Target, a helix-hairpin-helix domain-containing protein from Gammaproteobacteria: MTLSLGALAATVNINAADAETLSKELKGIGPVKAAAIVEYRKHHGAFSSPDQLTQVEGIGVKLLELNRARIVVREQE

Starting design, an 80-residue minibinder: MTLEELAIRELRREQRDEVAFAYEFFARDVRKAGGSRKKIRDARVNLEYNLKKSRYQYPQKIRQARAEFAELRRRFGLPR

This is the structural model for those sequences.
């Protein structure tokens, strides 16, 4: 239900989510950019902050700011 | 205007914004591509995905909102 309080918890963990989930949940991020996020963390290790997304090719400050409120950075269990 | 109509109007506004953002980021990607055919193709793939996502998701969100308001009206006897 899009009007439930659960929408306040509608966030995506950029350390755990696969490319499909990233492209589904992040605005302006399609499959190429989502794959780039997954590749980045494979080679450089887990994100320690949302700001590190700007290190991913194709993701600049404006795209990060559009999505900041829905991004969480948690240790993958 | 009912609360339901306000919610649907807001969802339609959000859809328009998402479409505008998809084109804005496409234009940014193309400018950054420097003529690279691969980077322009990748930008198009992302644009088409984001437009398709918006076209699919928003009718679904609107149907869900209507269903929730209908349930609230039924449960609490509220006017439409």

The site centred on the target's loop from L26 to G30, flanked by helical residues S23 and K24 on one side and P31, V32 and K33 on the other. It extended to a second loop (E57, G58, G60) and to K62, L63 and L66. The binder faced it with helices 1 and 2. All structures were computed, and the effect of each mutation was judged from the predicted interface, not measured.

With E18F, R28M and K53E, the modelled interface deteriorated relative to the starting design. On helix 1, E18 had formed a salt bridge with target K27, and R28 had sat near the like charge of target K62. K53, on helix 2, had hydrogen-bonded to the backbone of target S23 and L26. The mutant could not be placed reliably, perhaps because losing the salt bridge and backbone bonds outweighed any relief from repulsion.

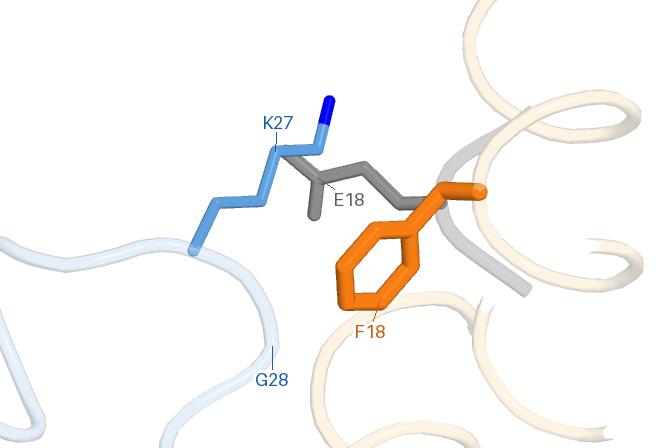
E18F beside target K27 and G28, with the old side chain in gray, the new one in orange and target residues in blue. Dashes in these pictures mark polar contacts in a single prediction; some don't hold up in repeat predictions, and the text doesn't count them.

A mutant carrying Y49W, K53S and E68Y scored far below the starting design, with no dependable binding mode. Y49, on helix 2, had hydrogen-bonded to target S23 and rested against G30 and P31. Tryptophan lacks that hydroxyl, and serine is probably too short to replace the backbone bonds of K53. Binder E68 had made no steady contact.

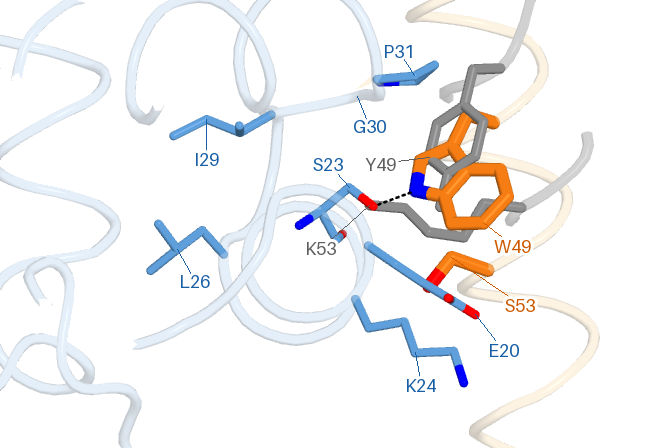
Y49W and K53S near target S23, K24, L26, G30 and P31.

E18Y alone made the modelled interaction weaker and left the binder's position uncertain. Tyrosine can lie along a lysine side chain but cannot form a salt bridge, which suggested that the negative charge facing target K27 mattered.

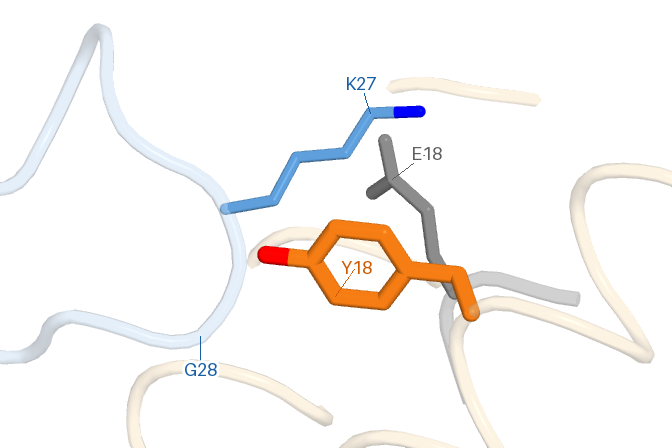
E18Y with target K27 and G28.

The combination of V45A, N50D and K53E was expected to hurt badly. On helix 2, V45 had packed against target V32, and N50 against target G28. No settled complex emerged. Plausibly, alanine gave up nonpolar contact while the two new acids faced backbone carbonyls, to which they could not donate hydrogen bonds.

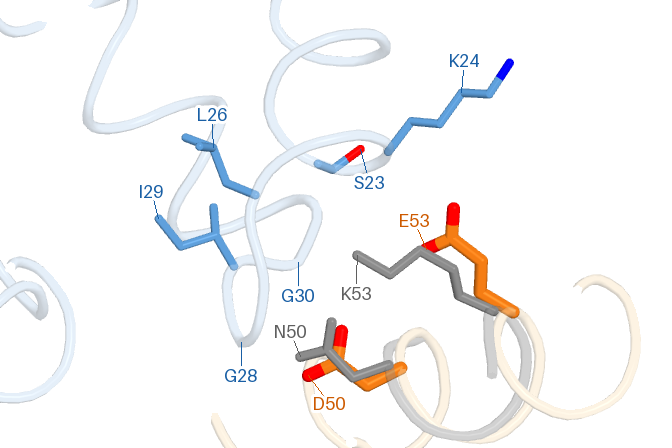
K53E and N50D, laid onto the earlier design's pose, near target S23, L26 and G28.

The modelled interface deteriorated sharply with E18T, F25W and F69W. F25, on helix 1, had nestled against target K62, L63 and L66, whereas binder F69 had no steady partner. The larger tryptophan may have fitted that patch poorly, but threonine also removed the charge facing target K27, and the docking was too uncertain to separate the two.

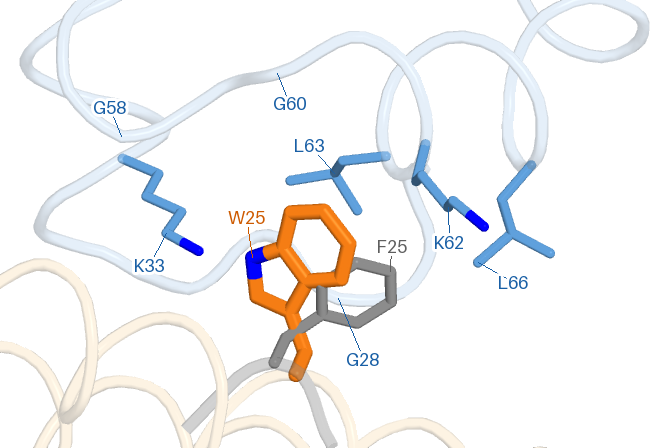
F25W against target K62, L63 and L66.

R28N, K53A and Y58A together scored below the starting design, without a well-defined placement. The mutant lost the positive charge near target K62 and a marginal contact between binder Y58 and target K27. The likelier cost was at binder position 53, where alanine could neither bond to the target backbone nor cover target K24.

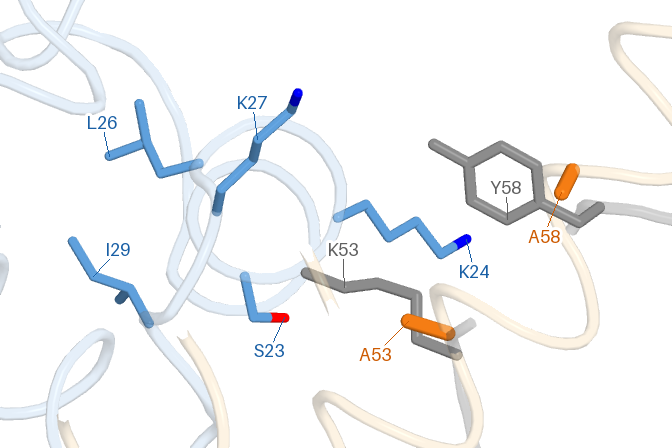
K53A and Y58A near target S23, K24, L26 and K27.

With E18D, the modelled interaction got stronger, and this mutant became the best design so far. Like glutamate, aspartate packed against target K27 and formed a salt bridge with it, so the contacts did not explain the gain. The shorter side chain may have held the charge in a better position.

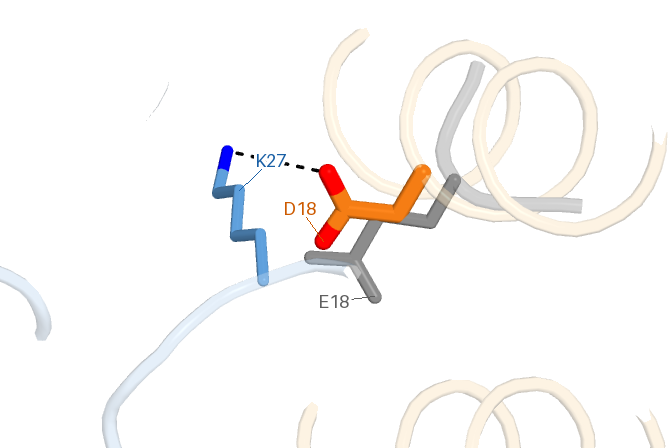
E18D next to target K27.

D42L, added to that design, was expected to hurt. D42, on helix 2, had packed against target V32, but leucine only grazed it, despite being the more natural partner for valine. Binder N46 also exchanged its backbone hydrogen bond at target V32 for one at G28 and stopped packing on G30, while binder F69 lost a contact with target L3. The binder seemed to have shifted.

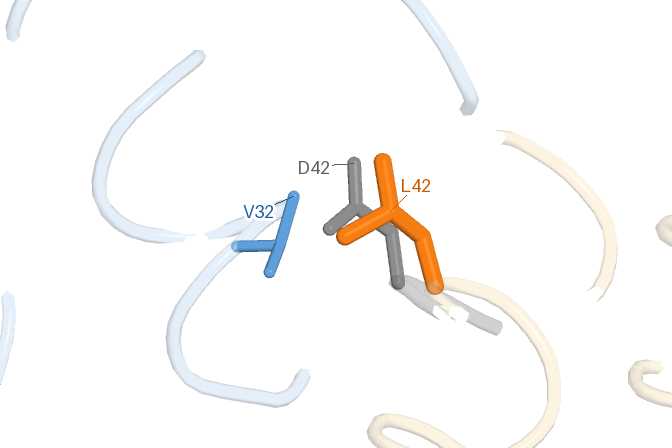
D42L next to target V32.

N46D, S54F and K61R improved the modelled interface, and all three were carried forward. N46, on helix 2, had hydrogen-bonded to the backbone of target G30 and V32. D46 bonded instead to the backbone of V32 and K33 and added a salt bridge with K33. Aspartate suits such a spot, since the first turn of a helix exposes backbone NH groups.

Binder F54 packed on target K27, where serine had made no steady contact, and binder E14 gained a salt bridge to the same lysine. Binder R61 had no steady partner. D46 offered the clearest chemical explanation, but none of the three was tested alone.

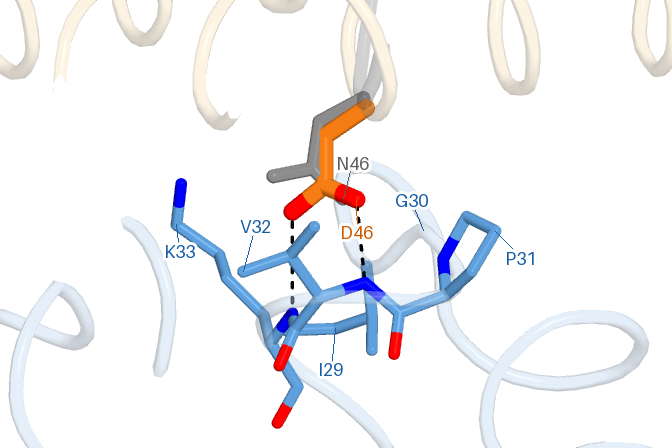
N46D at target G30, P31, V32 and K33.

The modelled interaction became much weaker with F21R, K39H and D46L, and no reliable arrangement was found. Binder F21 had packed on target L66, and binder K39 had paired with target E57. Histidine is mostly neutral and would pair less well, while leucine at position 46 could keep neither the backbone bonds nor the salt bridge with target K33.

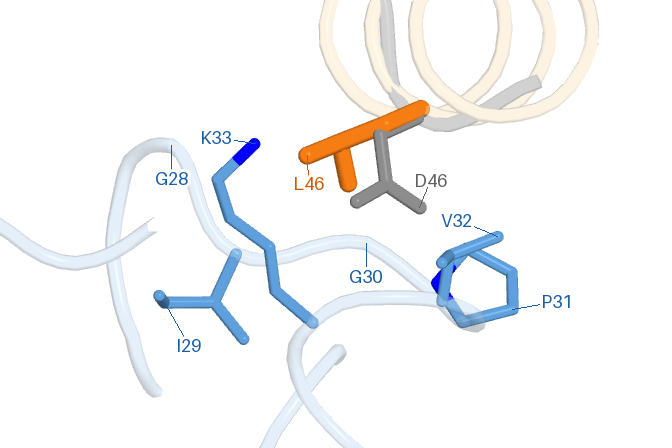
D46L, laid onto the earlier design's pose, near target G30, V32 and K33.

D18R, Y49R and F54Q scored far below the best design so far, leaving the complex unresolved. Arginine put a positive charge where D18 had paired with target K27. The other mutations removed the aromatic rings that had covered target G30 and P31 (binder Y49) and K27 (binder F54). Extra positive charge probably suited this lysine-rich surface poorly.

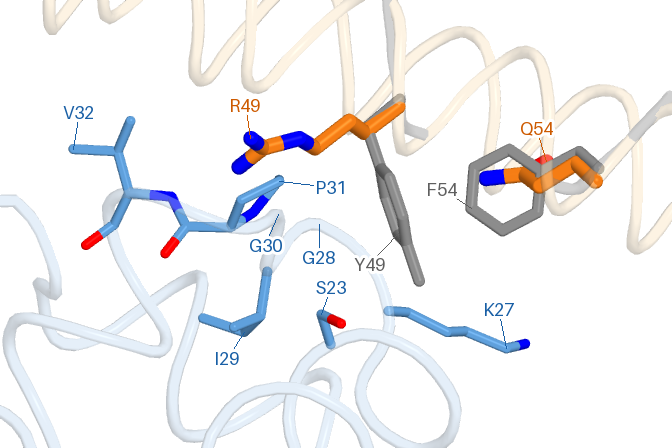
Y49R and F54Q, laid onto the earlier design's pose, near target S23, K27, G30 and P31.

On its own, Y49G caused the modelled interface to deteriorate. The hydrogen bond to target S23 and the packing on S23 and G30 disappeared, leaving only a faint contact with P31. Binder F54 also came away from target K27, so the tyrosine may have helped to seat neighbouring parts of helix 2.

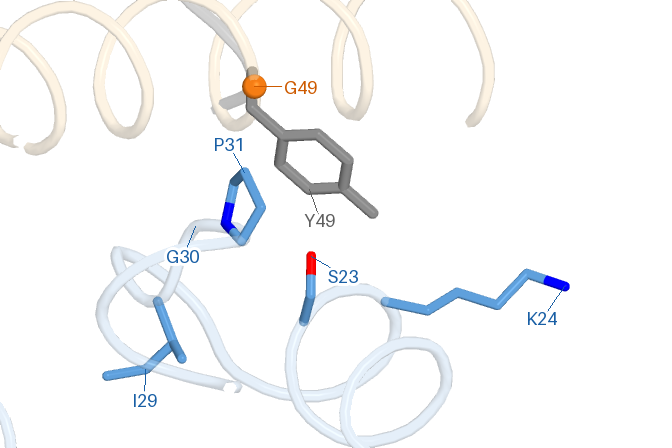
Y49G facing target S23, G30 and P31.

D46F, N50V and K53R were expected to hurt severely. All three original side chains had hydrogen-bonded to the target backbone, with N50 by then bonding to target G28. Phenylalanine and valine side chains cannot do this, and arginine offers a different geometry from lysine. The mutant had no convincing binding mode from which to apportion the loss.

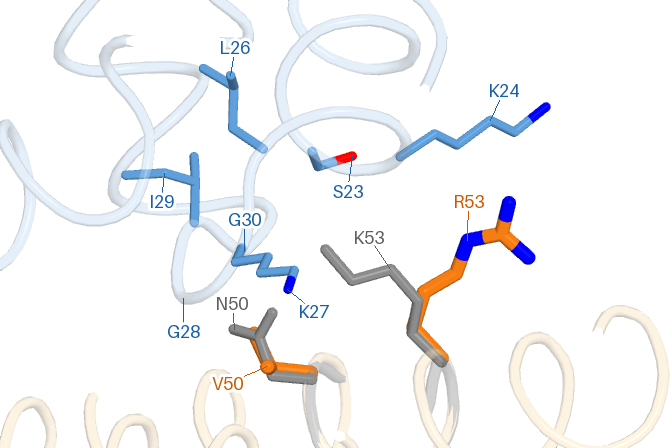
K53R and N50V, laid onto the earlier design's pose, near target S23, L26 and G28.

With R28W, Y49S and Y58A, the modelled interaction got far weaker. Binder W28 packed on target K62 without arginine's like charge, and binder E24 gained a contact there. However, S49 kept only the contact with target P31, and A58 lost the tyrosine's slight touch on target K27. The small serine evidently could not reach target S23, a likely part of the cost.

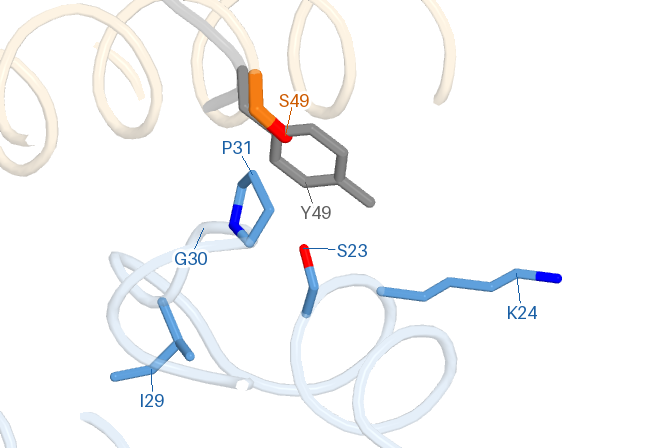
Y49S facing target S23, G30 and P31.

The single mutation Y49I scored far below the best design so far, and the binder's placement became unclear. Nonpolar bulk was therefore not enough here. The branched isoleucine probably could not mimic a flat ring lying over target G30 and P31, and it had no hydroxyl for S23.

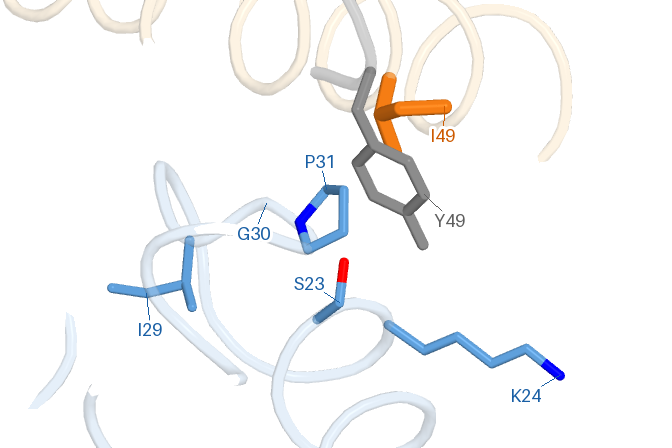
Y49I facing target S23, G30 and P31.

R28E, D42P and N50Y made the modelled interface much worse, with no trustworthy docking. Glutamate might have complemented target K62, which R28 had touched. However, proline at the position facing target V32 risked distorting helix 2, and tyrosine may have been too large to replace N50 against the backbone of target G28.

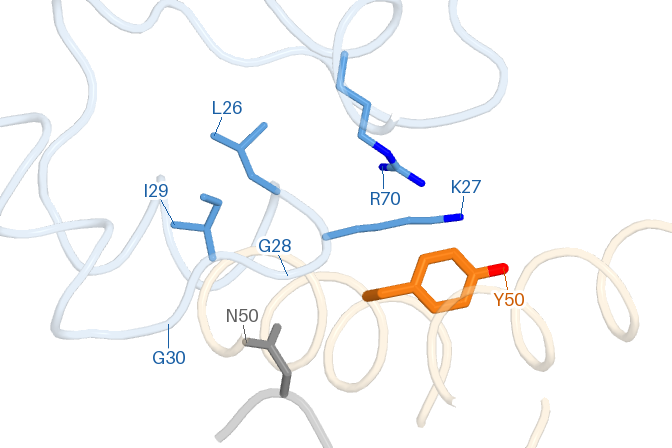
N50Y, laid onto the earlier design's pose, near target K27, G28 and I29.

The mutant with F21D, D42L and R61K scored above the best design so far and replaced it. Binder D21 barely reached target L66, where phenylalanine had packed. L42 packed on target V32, and the restored K61 made no steady contact. Binder R28 moved away from target K62, and binder F54 left target K27.

Less repulsion at K62 and more negative charge facing a basic site may have helped, though the contacts did not settle the cause. D42L had scored worse alone in an earlier design, so its effect either depended on its surroundings or was outweighed here.

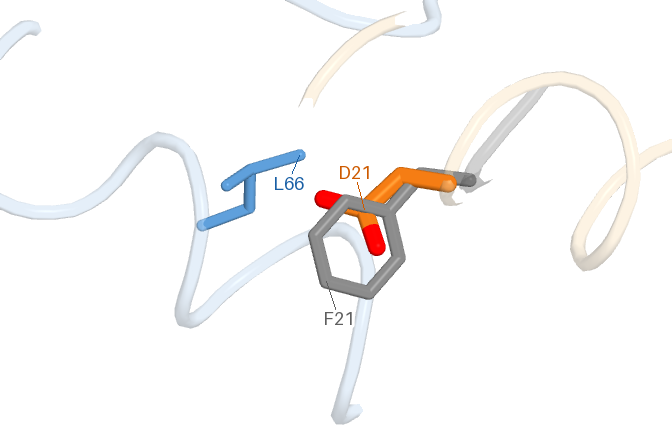
F21D near target L66.

Adding D18E, R28M and A65G weakened the modelled interaction. E18 still packed on target K27 but no longer formed the salt bridge, consistent with the earlier preference for aspartate. Binder M28 lost arginine's slight contacts with target G58 and G60, and binder N50 lost its backbone bond to target G28. Position 65 had no steady contact either way, although glycine could have loosened helix 2.

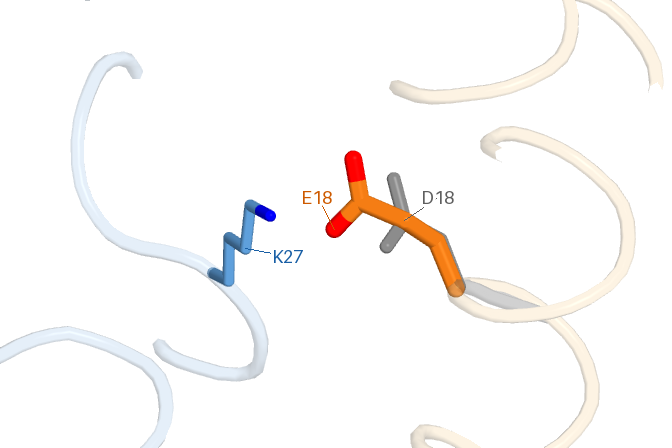
D18E next to target K27.

The best design overall carried E18D, F21D, D42L, N46D and S54F. Its interface was predicted with confidence and scored far above that of the start.

Final design: MTLEELAIRELRREQRDDVADAYEFFARDVRKAGGSRKKIRLARVDLEYNLKKFRYQYPQKIRQARAEFAELRRRFGLPR

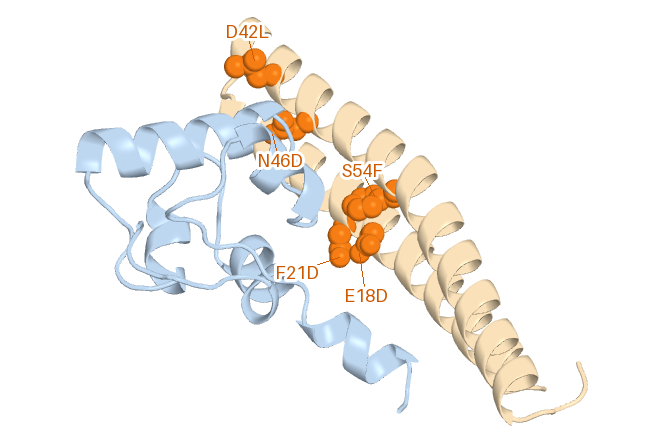
The final complex, with the target in pale blue, the binder in pale orange and side chains that differ from the start as orange spheres.

Overall, the predictions favored acidic side chains facing the target's lysines: binder E14 and D18 at K27, D29 and D46 at K33, and E24 at K62. They also favored polar side chains bonding to the exposed target backbone: binder D46 to V32 and K33, N50 to G28, K53 to S23, L26 and I29, and Q57 to K24.

Packing came from binder Y49 over target S23, G30 and P31, from binder F25 against target G28, K62, L63 and L66, and from binder L42 and V45 on target V32. Single mutations gave the firmest support to aspartate at position 18 and tyrosine at 49, whereas the ring at 21 appeared dispensable. The predictions argued against removing the acid at 18 or replacing Y49 with a small or branched side chain. On evidence from combined mutations only, they also disfavored nonpolar residues at 46 and replacements for F25, N50 or K53.